User: The target is an AcrIIA9-family Cas9 inhibitor from Anaerotignum, possibly a single domain of it: MGKIEDAIKKINTEIQKEPSNRYLALVGEHIIDNITSEAAAEKVLKEEKTLAKALGGIQNKASKQKTGNCAVIEDAVVYGWAREYFGLTANPQAPAEEAKKGVCVSLEDFL

The starting minibinder is: NQESEAERRRRILRIVRTVILIFDSGGREEALEYILEMLEIMSEEDQTELARQLLENVDDEEFRSLIFEIIFQ

Backbone model:
């Protein structure tokens, strides 16, 4: 069994353990779509890397851009921060041509 | 808010796609093992949807037979 399959299995397991956590599921799905090489898979398979910790890093970065008590962060920025956490290289040129909605991220919801 | 039914079906379909990926790369025994792992951590409702989608999307007759045995044991 290849490392790409192992990494996908790892992320799917985290998603299915907390299916009510919609942000975790969305971030996890994005990471799975970016496990396109064994090198990427090896980075995702690092034992200390989890979706929960990725969300914590996203929340920390979002708190620095807040307006009032709500941070409005585009999905593409959130996904980029998730990729950065896992050490995946920059998204090459697969832009989400129609995905430009903002998400109001309540900092309390990430805790 | 709460997960919609369409969102739940999409989430579970991703597991099904992973099963097929494992089957194509490592064979039905590895894919079956993954199914068993998922069943151990999923809710009864999600298990039912996974079973439905597996039988809709898996074409290999021998693999389908094994899936049936696991689900209806």

Where do they meet?

Reply: The site is a mostly helical surface. It runs from target Met1, Glu5, Ile8 and Lys9, through Asn12, Ile15 and Gln16, to Pro19 and Arg22, with acidic Glu29 and Asp33 alongside. The binder lays its first two helices across it. All structures and binding outcomes here are inferred by computation, and none is measured.

User: Every mutation is in the binder, and each round is compared with the baseline, the best design so far. Is binding predicted to be better with Thr18→Ser + Glu30→Phe + Tyr34→His?

Reply: No, it is predicted to be worse. In the baseline, helix 1's Thr18 rests on target Ile8, while helix 2's Glu30 and Tyr34 rest on target Met1 and Lys9. Thr18 and Tyr34 also hydrogen-bond to target Asn12. The variant has no reliable placement, so its contacts are unknown and no single mutation can be blamed.

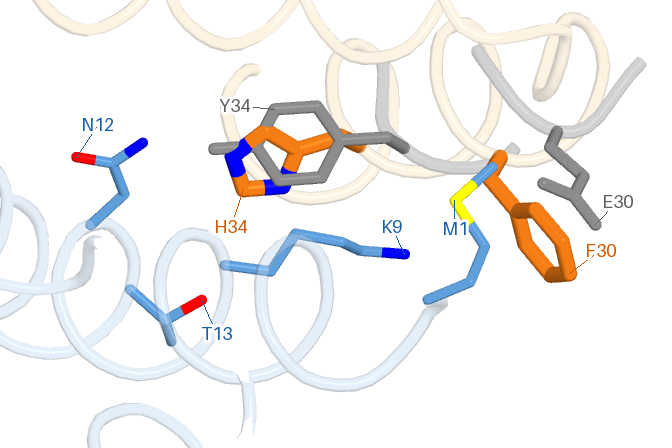
Tyr34→His and Glu30→Phe near target Met1, Lys9 and Asn12, with old side chains gray, new ones orange and target residues blue. In every panel, a dashed line is a polar contact in that particular model; the text follows the consensus of the predictions, so the two can differ.

User: Is modelled binding impaired by Arg10→Glu + Arg14→Met + Tyr34→Ala?

Reply: Yes, modelled binding is severely impaired. Binder Arg10 and Arg14 form salt bridges from helix 1 to target Glu29 and Asp33. The variant's pose is uncertain, but removing both positive charges, adding an acid beside an acid and losing the Tyr34 ring could all contribute.

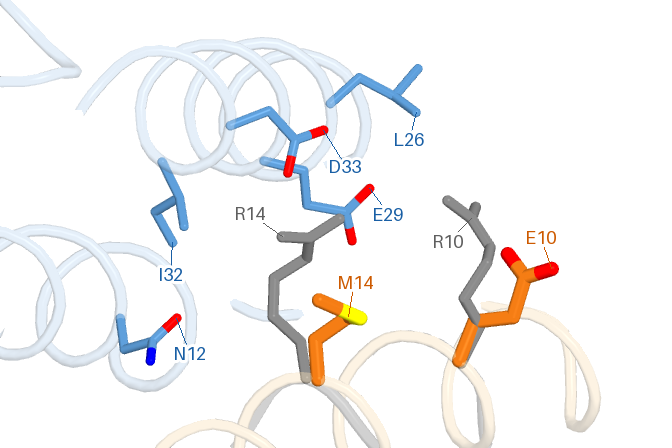
Arg14→Met and Arg10→Glu, overlaid on the baseline pose near target Glu29 and Asp33.

User: How does predicted binding shift, if at all, with Ile41→Leu?

Reply: The prediction shifts downward. Ile41, on helix 2, touches target Thr13 and Gln16, whereas leucine touches Gln16 and Lys17. Binder Met42 and Asp46 gain contact with target Gln16, but binder Arg11 and Ile15 stop packing against it. Moving the side chain's branch point seems to disturb helix 1's fit around that glutamine.

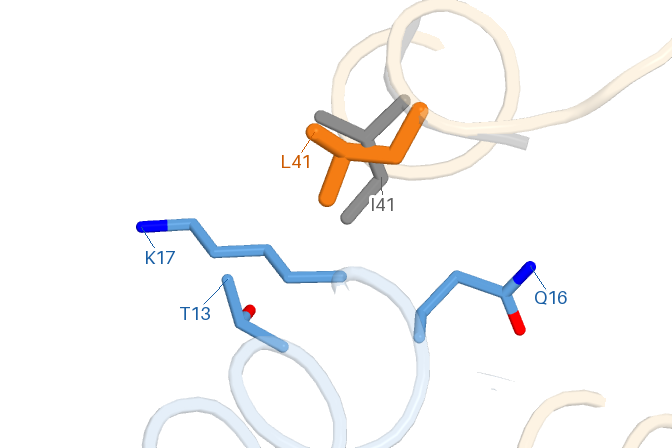
Ile41→Leu beside target Thr13, Gln16 and Lys17.

User: Predict the direction in which Tyr34→Asp shifts affinity.

Reply: Downward; predicted affinity drops sharply. The tyrosine lies against target Lys9 and hydrogen-bonds to Asn12, and with aspartate no dependable pose emerges. Although an acid could attract the lysine, this one is probably too short to replace the ring's packing and reach.

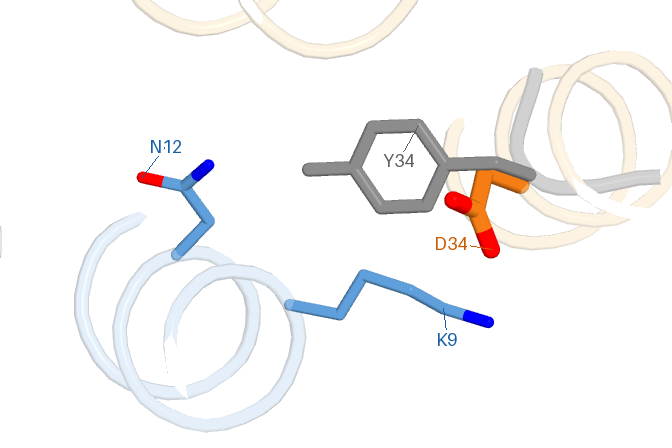
Tyr34→Asp, overlaid on the baseline pose near target Lys9 and Asn12.

User: What is the expected binding outcome of Arg11→Val + Leu13→Arg?

Reply: Greatly diminished binding is expected. Both sit on helix 1, where Leu13 has no lasting target contact but Arg11 stretches along target Ile15, Gln16 and Pro19 and hydrogen-bonds to Gln16. The variant cannot be placed reliably. Losing that reach is a plausible cause, though this round does not separate the mutations.

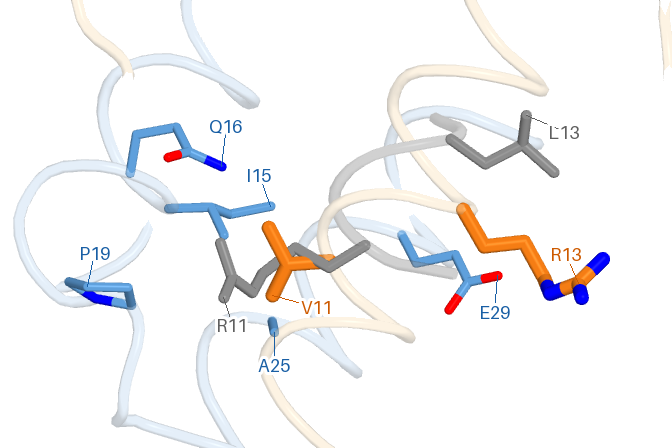
Arg11→Val and Leu13→Arg with target Ile15, Gln16, Pro19 and Glu29.

User: My colleague expects Glu3→Lys + Glu30→Pro + Tyr34→Ser to bind more poorly than the baseline. Is that the prediction?

Reply: Yes, it is predicted to bind far more poorly. Binder Glu3, in a loop, only grazes target Pro19 and Arg22. Proline may distort helix 2 where it meets target Met1, and serine lacks the ring that covers target Lys9. Without a trustworthy pose, both explanations are tentative.

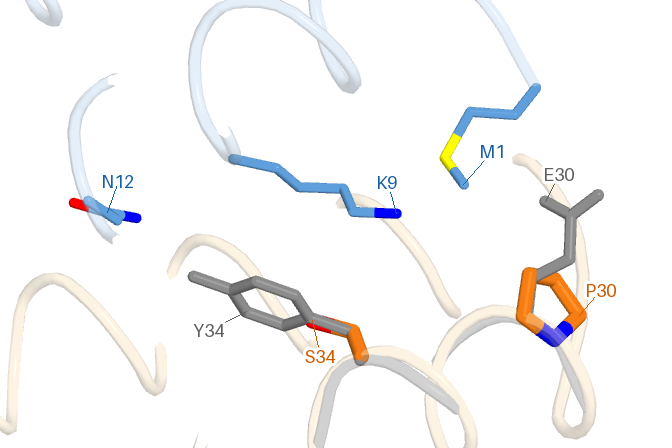
Tyr34→Ser and Glu30→Pro, overlaid on the baseline pose near target Met1, Lys9 and Asn12.

User: Is binding predicted to be better with Glu7→Ser + Leu21→Gly + Glu30→Trp?

Reply: No, it is predicted to be much worse. On helix 1, Glu7 forms a salt bridge with target Arg22 and Leu21 leans on target Glu5. The new pose is unresolved. Serine removes the charge, glycine may loosen the helix, and tryptophan may crowd target Met1.

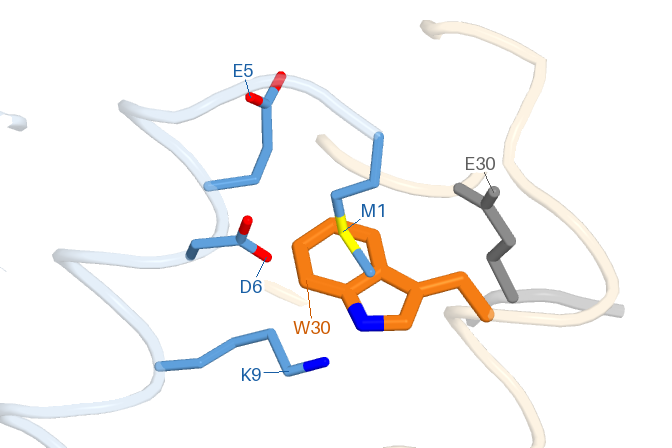
Glu30→Trp, overlaid on the baseline pose near target Met1, Glu5 and Lys9.

User: Is modelled binding impaired by Thr18→Ser alone?

Reply: Yes, modelled binding is heavily impaired, and no convincing pose remains. Serine keeps a hydroxyl that could reach target Asn12 but lacks threonine's methyl group, so packing against target Ile8 probably matters. The first round includes this mutation and loses less, which the contacts do not explain.

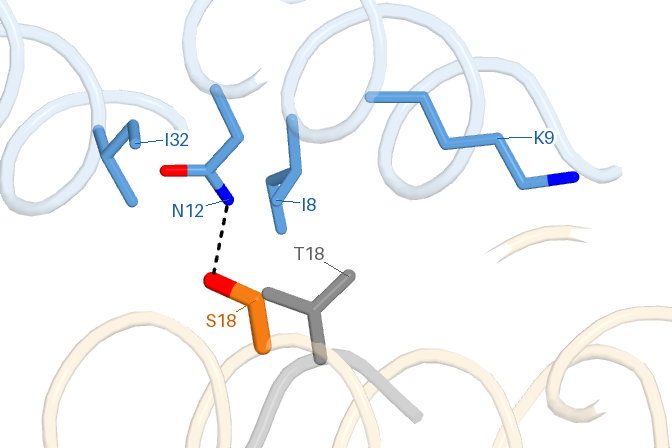
Thr18→Ser beside target Ile8, Lys9 and Asn12.

User: How does predicted binding shift with Gln2→Ile + Gly26→Ala + Glu30→Phe?

Reply: The prediction shifts upward, and this becomes the baseline. Loop residue 2 trades a backbone hydrogen bond to target Arg22 for a glancing touch. Residue 26 has no persistent contact before or after, and Phe30 does not keep Glu30's contact with target Met1. These contacts do not explain the gain. Alanine may steady helix 1, but no one mutation can be credited.

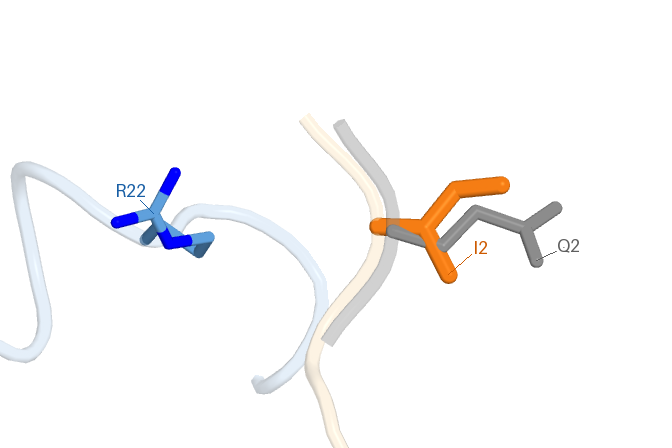
Gln2→Ile beside target Arg22.

User: Predict the direction in which Arg11→Ala + Glu37→Leu shifts affinity.

Reply: Downward; predicted affinity falls steeply. In this baseline, helix 2's Glu37 forms a salt bridge with target Lys9, which leucine cannot make. Alanine likewise cannot match Arg11's reach across target Ile15, Gln16 and Pro19. The pose is uncertain, and either loss could matter.

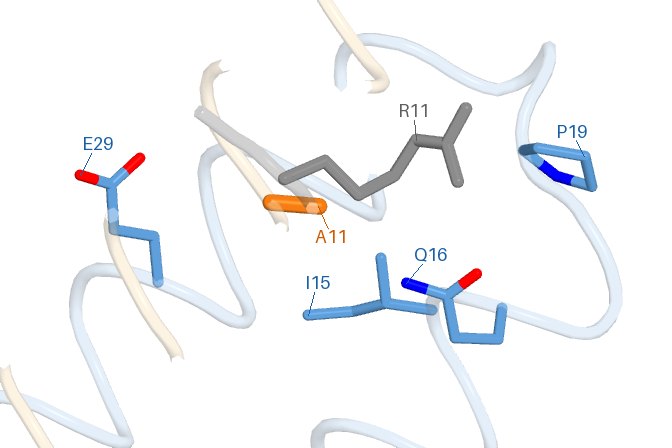
Arg11→Ala beside target Ile15, Gln16 and Pro19.

User: What is the expected binding outcome of Arg11→Leu + Ile15→Pro + Tyr34→His?

Reply: Much weaker binding is expected, with no reliable placement. Binder Arg11 and Ile15 both lie against target Gln16. Leucine has no side-chain hydrogen bond to offer, and proline probably disrupts helix 1. Any effect of histidine near target Lys9 and Asn12 cannot be separated from these.

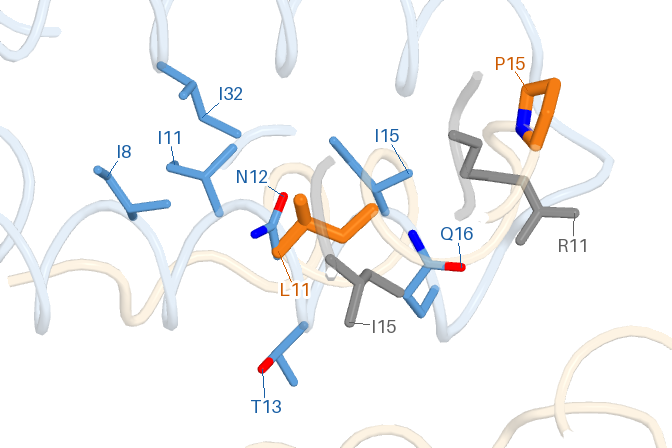
Arg11→Leu and Ile15→Pro, overlaid on the baseline pose near target Asn12, Ile15 and Gln16.

User: My colleague expects Arg14→Ile to bind more poorly than the baseline. Is that the prediction?

Reply: No, it is predicted to bind far more strongly, and it becomes the baseline. Isoleucine gives up the salt bridge to target Asp33 but still rests against Glu29. Binder Arg17 now pairs with that glutamate, and binder Arg11 adds a backbone hydrogen bond to target Gln16 and contact with Ala25. Binder Met38 leaves target Thr13. A compact nonpolar side chain may let helix 1 seat better while its neighbour supplies the charge.

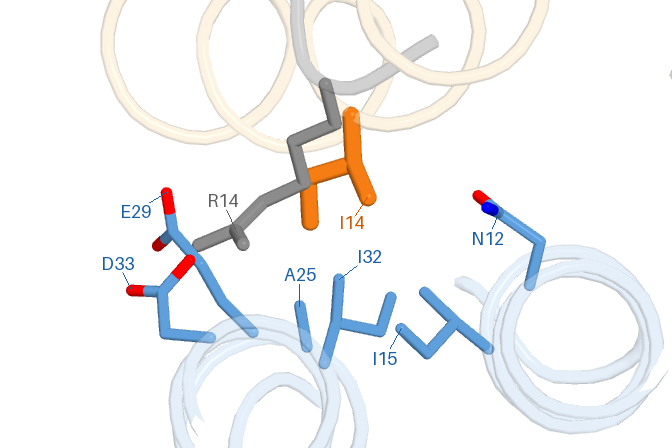
Arg14→Ile among target Ile15, Ala25, Glu29 and Asp33.

User: Is binding predicted to be better with Leu13→Arg?

Reply: No, it is predicted to be about the same, so the baseline stays. Neither side chain keeps a contact with the target. This suggests that the earlier loss with Arg11→Val + Leu13→Arg comes from position 11.

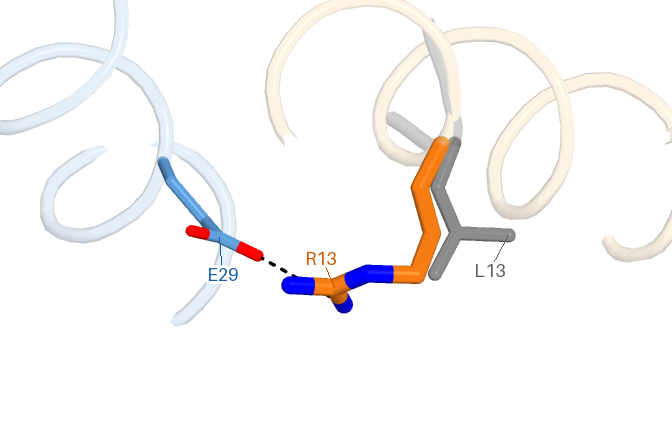
Leu13→Arg with target Glu29.

User: Is modelled binding impaired by Ile2→Asn + Arg11→Leu + Ile15→Pro?

Reply: Yes, modelled binding is greatly impaired. Binder Ile2 only brushes target Arg22, whereas binder Arg11 and Ile15 both engage target Gln16. The pose is again unresolved, plausibly because of the lost arginine and a proline within the helix.

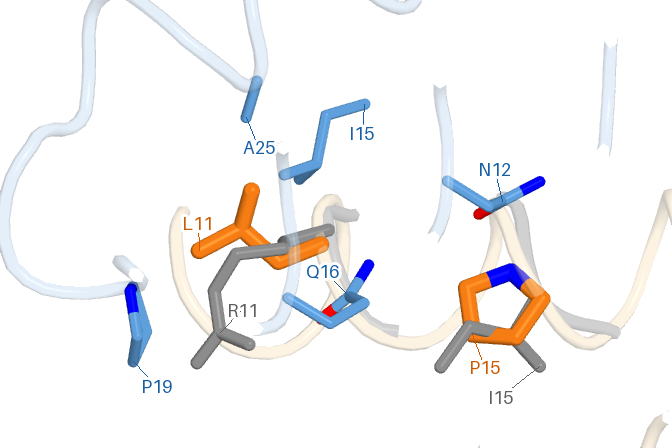
Arg11→Leu and Ile15→Pro, overlaid on the baseline pose near target Gln16, Pro19 and Ala25.

User: How does predicted binding shift with Ile22→Tyr + Ser25→His?

Reply: The prediction shifts far downward. Late in helix 1, Ile22 nestles against target Met1 and Lys9, and Ser25 hydrogen-bonds to target Glu5. Two larger rings may not fit there, although there is no dependable pose to confirm crowding.

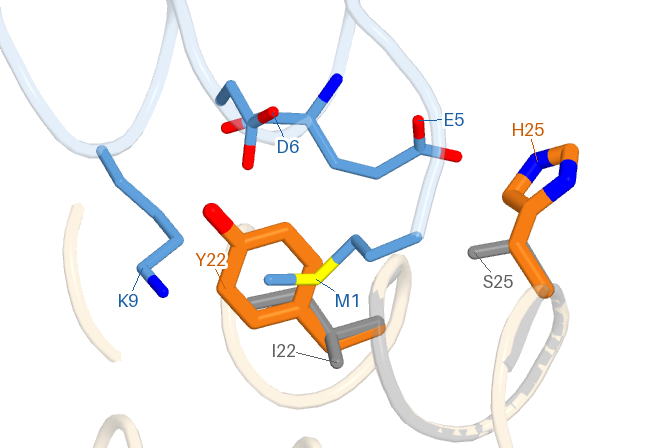
Ile22→Tyr and Ser25→His, overlaid on the baseline pose near target Met1, Glu5 and Lys9.

User: Predict the direction in which Arg11→Val alone shifts affinity.

Reply: Downward; predicted affinity drops a long way, and the binder has no settled placement. This isolates Arg11, which spans target Ile15, Gln16, Pro19 and Ala25 and hydrogen-bonds to Gln16. A need for both length and a polar tip would also fit the alanine and leucine variants.

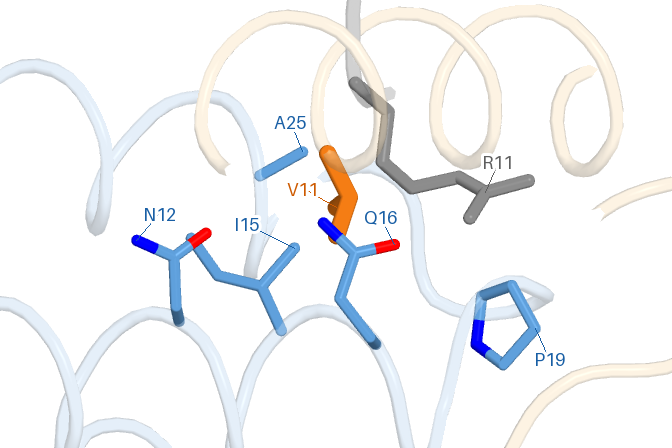
Arg11→Val, overlaid on the baseline pose near target Ile15, Gln16, Pro19 and Ala25.

User: What is the expected binding outcome of Leu13→Arg + Tyr34→His?

Reply: Improved binding is expected, and both mutations join the baseline. Arg13 stays clear of the target, while His34 keeps tyrosine's packing against target Lys9 and hydrogen bond to Asn12. Binder Ile14 gains contact with target Asn12, Ile15 and Ala25, though binder Thr18 loses its hydrogen bond to target Asn12 and binder Ile41 leaves target Thr13.

Since Leu13→Arg alone changes little, histidine is the likely contributor, perhaps because its smaller ring lets the helices settle differently. Its earlier losses both come alongside changes to helix 1's contact residues.

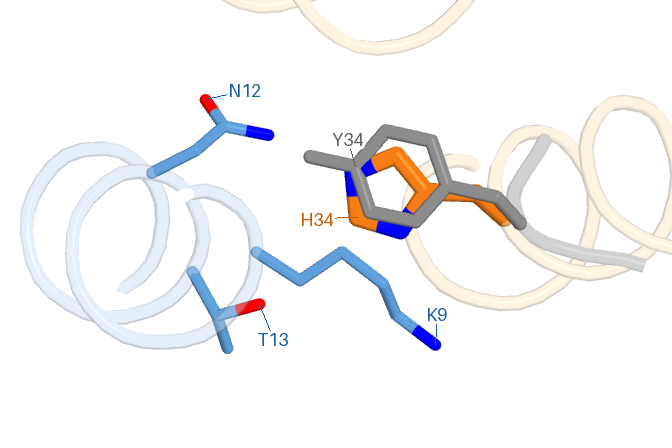
Tyr34→His beside target Lys9, Asn12 and Thr13.

User: My colleague expects Ile12→Lys + Arg17→Asn + Leu21→Thr to bind more poorly than the baseline. Is that the prediction?

Reply: Yes, predicted binding is much poorer. Binder Ile12 only skims target Gln16, but binder Arg17 forms salt bridges with target Glu29 and Asp33, and binder Leu21 covers target Glu5 and Ile8. The new pose is uncertain; lost charge pairing and reduced packing are both plausible causes.

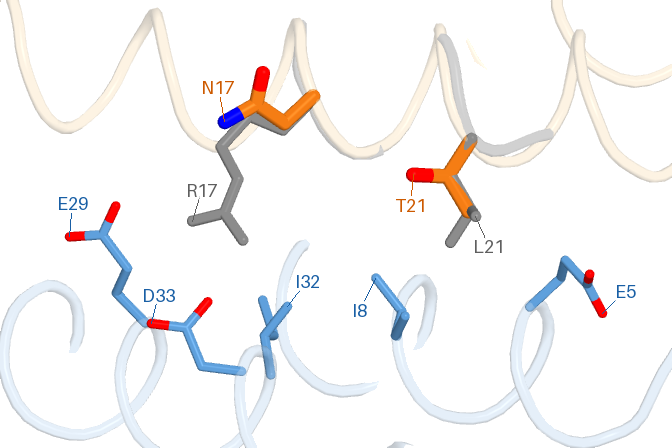
Arg17→Asn and Leu21→Thr, overlaid on the baseline pose near target Glu5, Ile8, Glu29 and Asp33.

User: Is binding predicted to be better with Ile14→Met + Ile15→Phe + Phe30→Gly?

Reply: No, it is predicted to be far worse. Met14 keeps target Glu29 and reaches Ile32 but gives up Asn12, Ile15 and Ala25. Phe15 keeps target Gln16 and adds Asn12. Target Met1 loses its contacts with binder positions 22, 26 and 30, and binder Glu37 loses its salt bridge to target Lys9. New contacts from binder Glu3 and Thr18 apparently do not compensate, though the mutations cannot be judged separately.

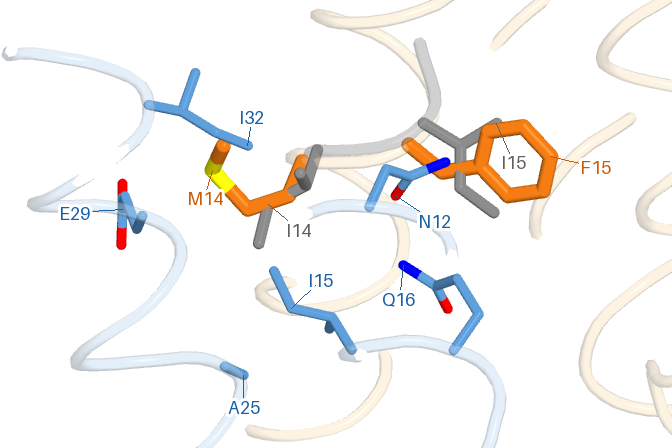
Ile14→Met and Ile15→Phe among target Asn12, Gln16, Glu29 and Ile32.

User: Which design is best overall?

Reply: The best carries Gln2→Ile + Leu13→Arg + Arg14→Ile + Gly26→Ala + Glu30→Phe + Tyr34→His. It is predicted to bind far better than the start, with a confidently modelled interface. Its sequence is: NIESEAERRRRIRIIVRTVILIFDSAGREFALEHILEMLEIMSEEDQTELARQLLENVDDEEFRSLIFEIIFQ

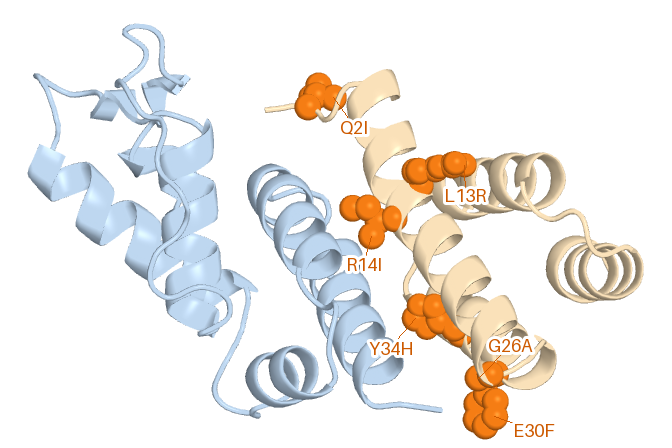
The final complex, with the target pale blue, the binder pale orange and side chains that differ from the start as orange spheres.

User: What does this target want from a binder?

Reply: The predictions favor an interface led by helix 1. Single mutations give the clearest support: long, polar Arg11 across target Gln16 and Pro19, compact nonpolar Ile14 near target Ile15 and Ala25, and Thr18, with its methyl group, against target Ile8. On helix 2, they favor a hydrogen-bonding ring at 34 beside target Lys9 and Asn12, histidine in the best design, and isoleucine over leucine at 41.

Combined mutations give less direct support for keeping binder Leu21, Ile22 and small, polar Ser25 around target Glu5, and for covering target Met1. The same holds for the salt bridges from binder Glu7 to target Arg22, binder Arg17 to target Glu29 and Asp33, and binder Glu37 to target Lys9.

The predictions argue against shortening binder Arg11, trimming Thr18 to serine or removing the ring at 34. More tentatively, they disfavor proline or glycine at helical contact positions and bulky rings at 22 and 25 together.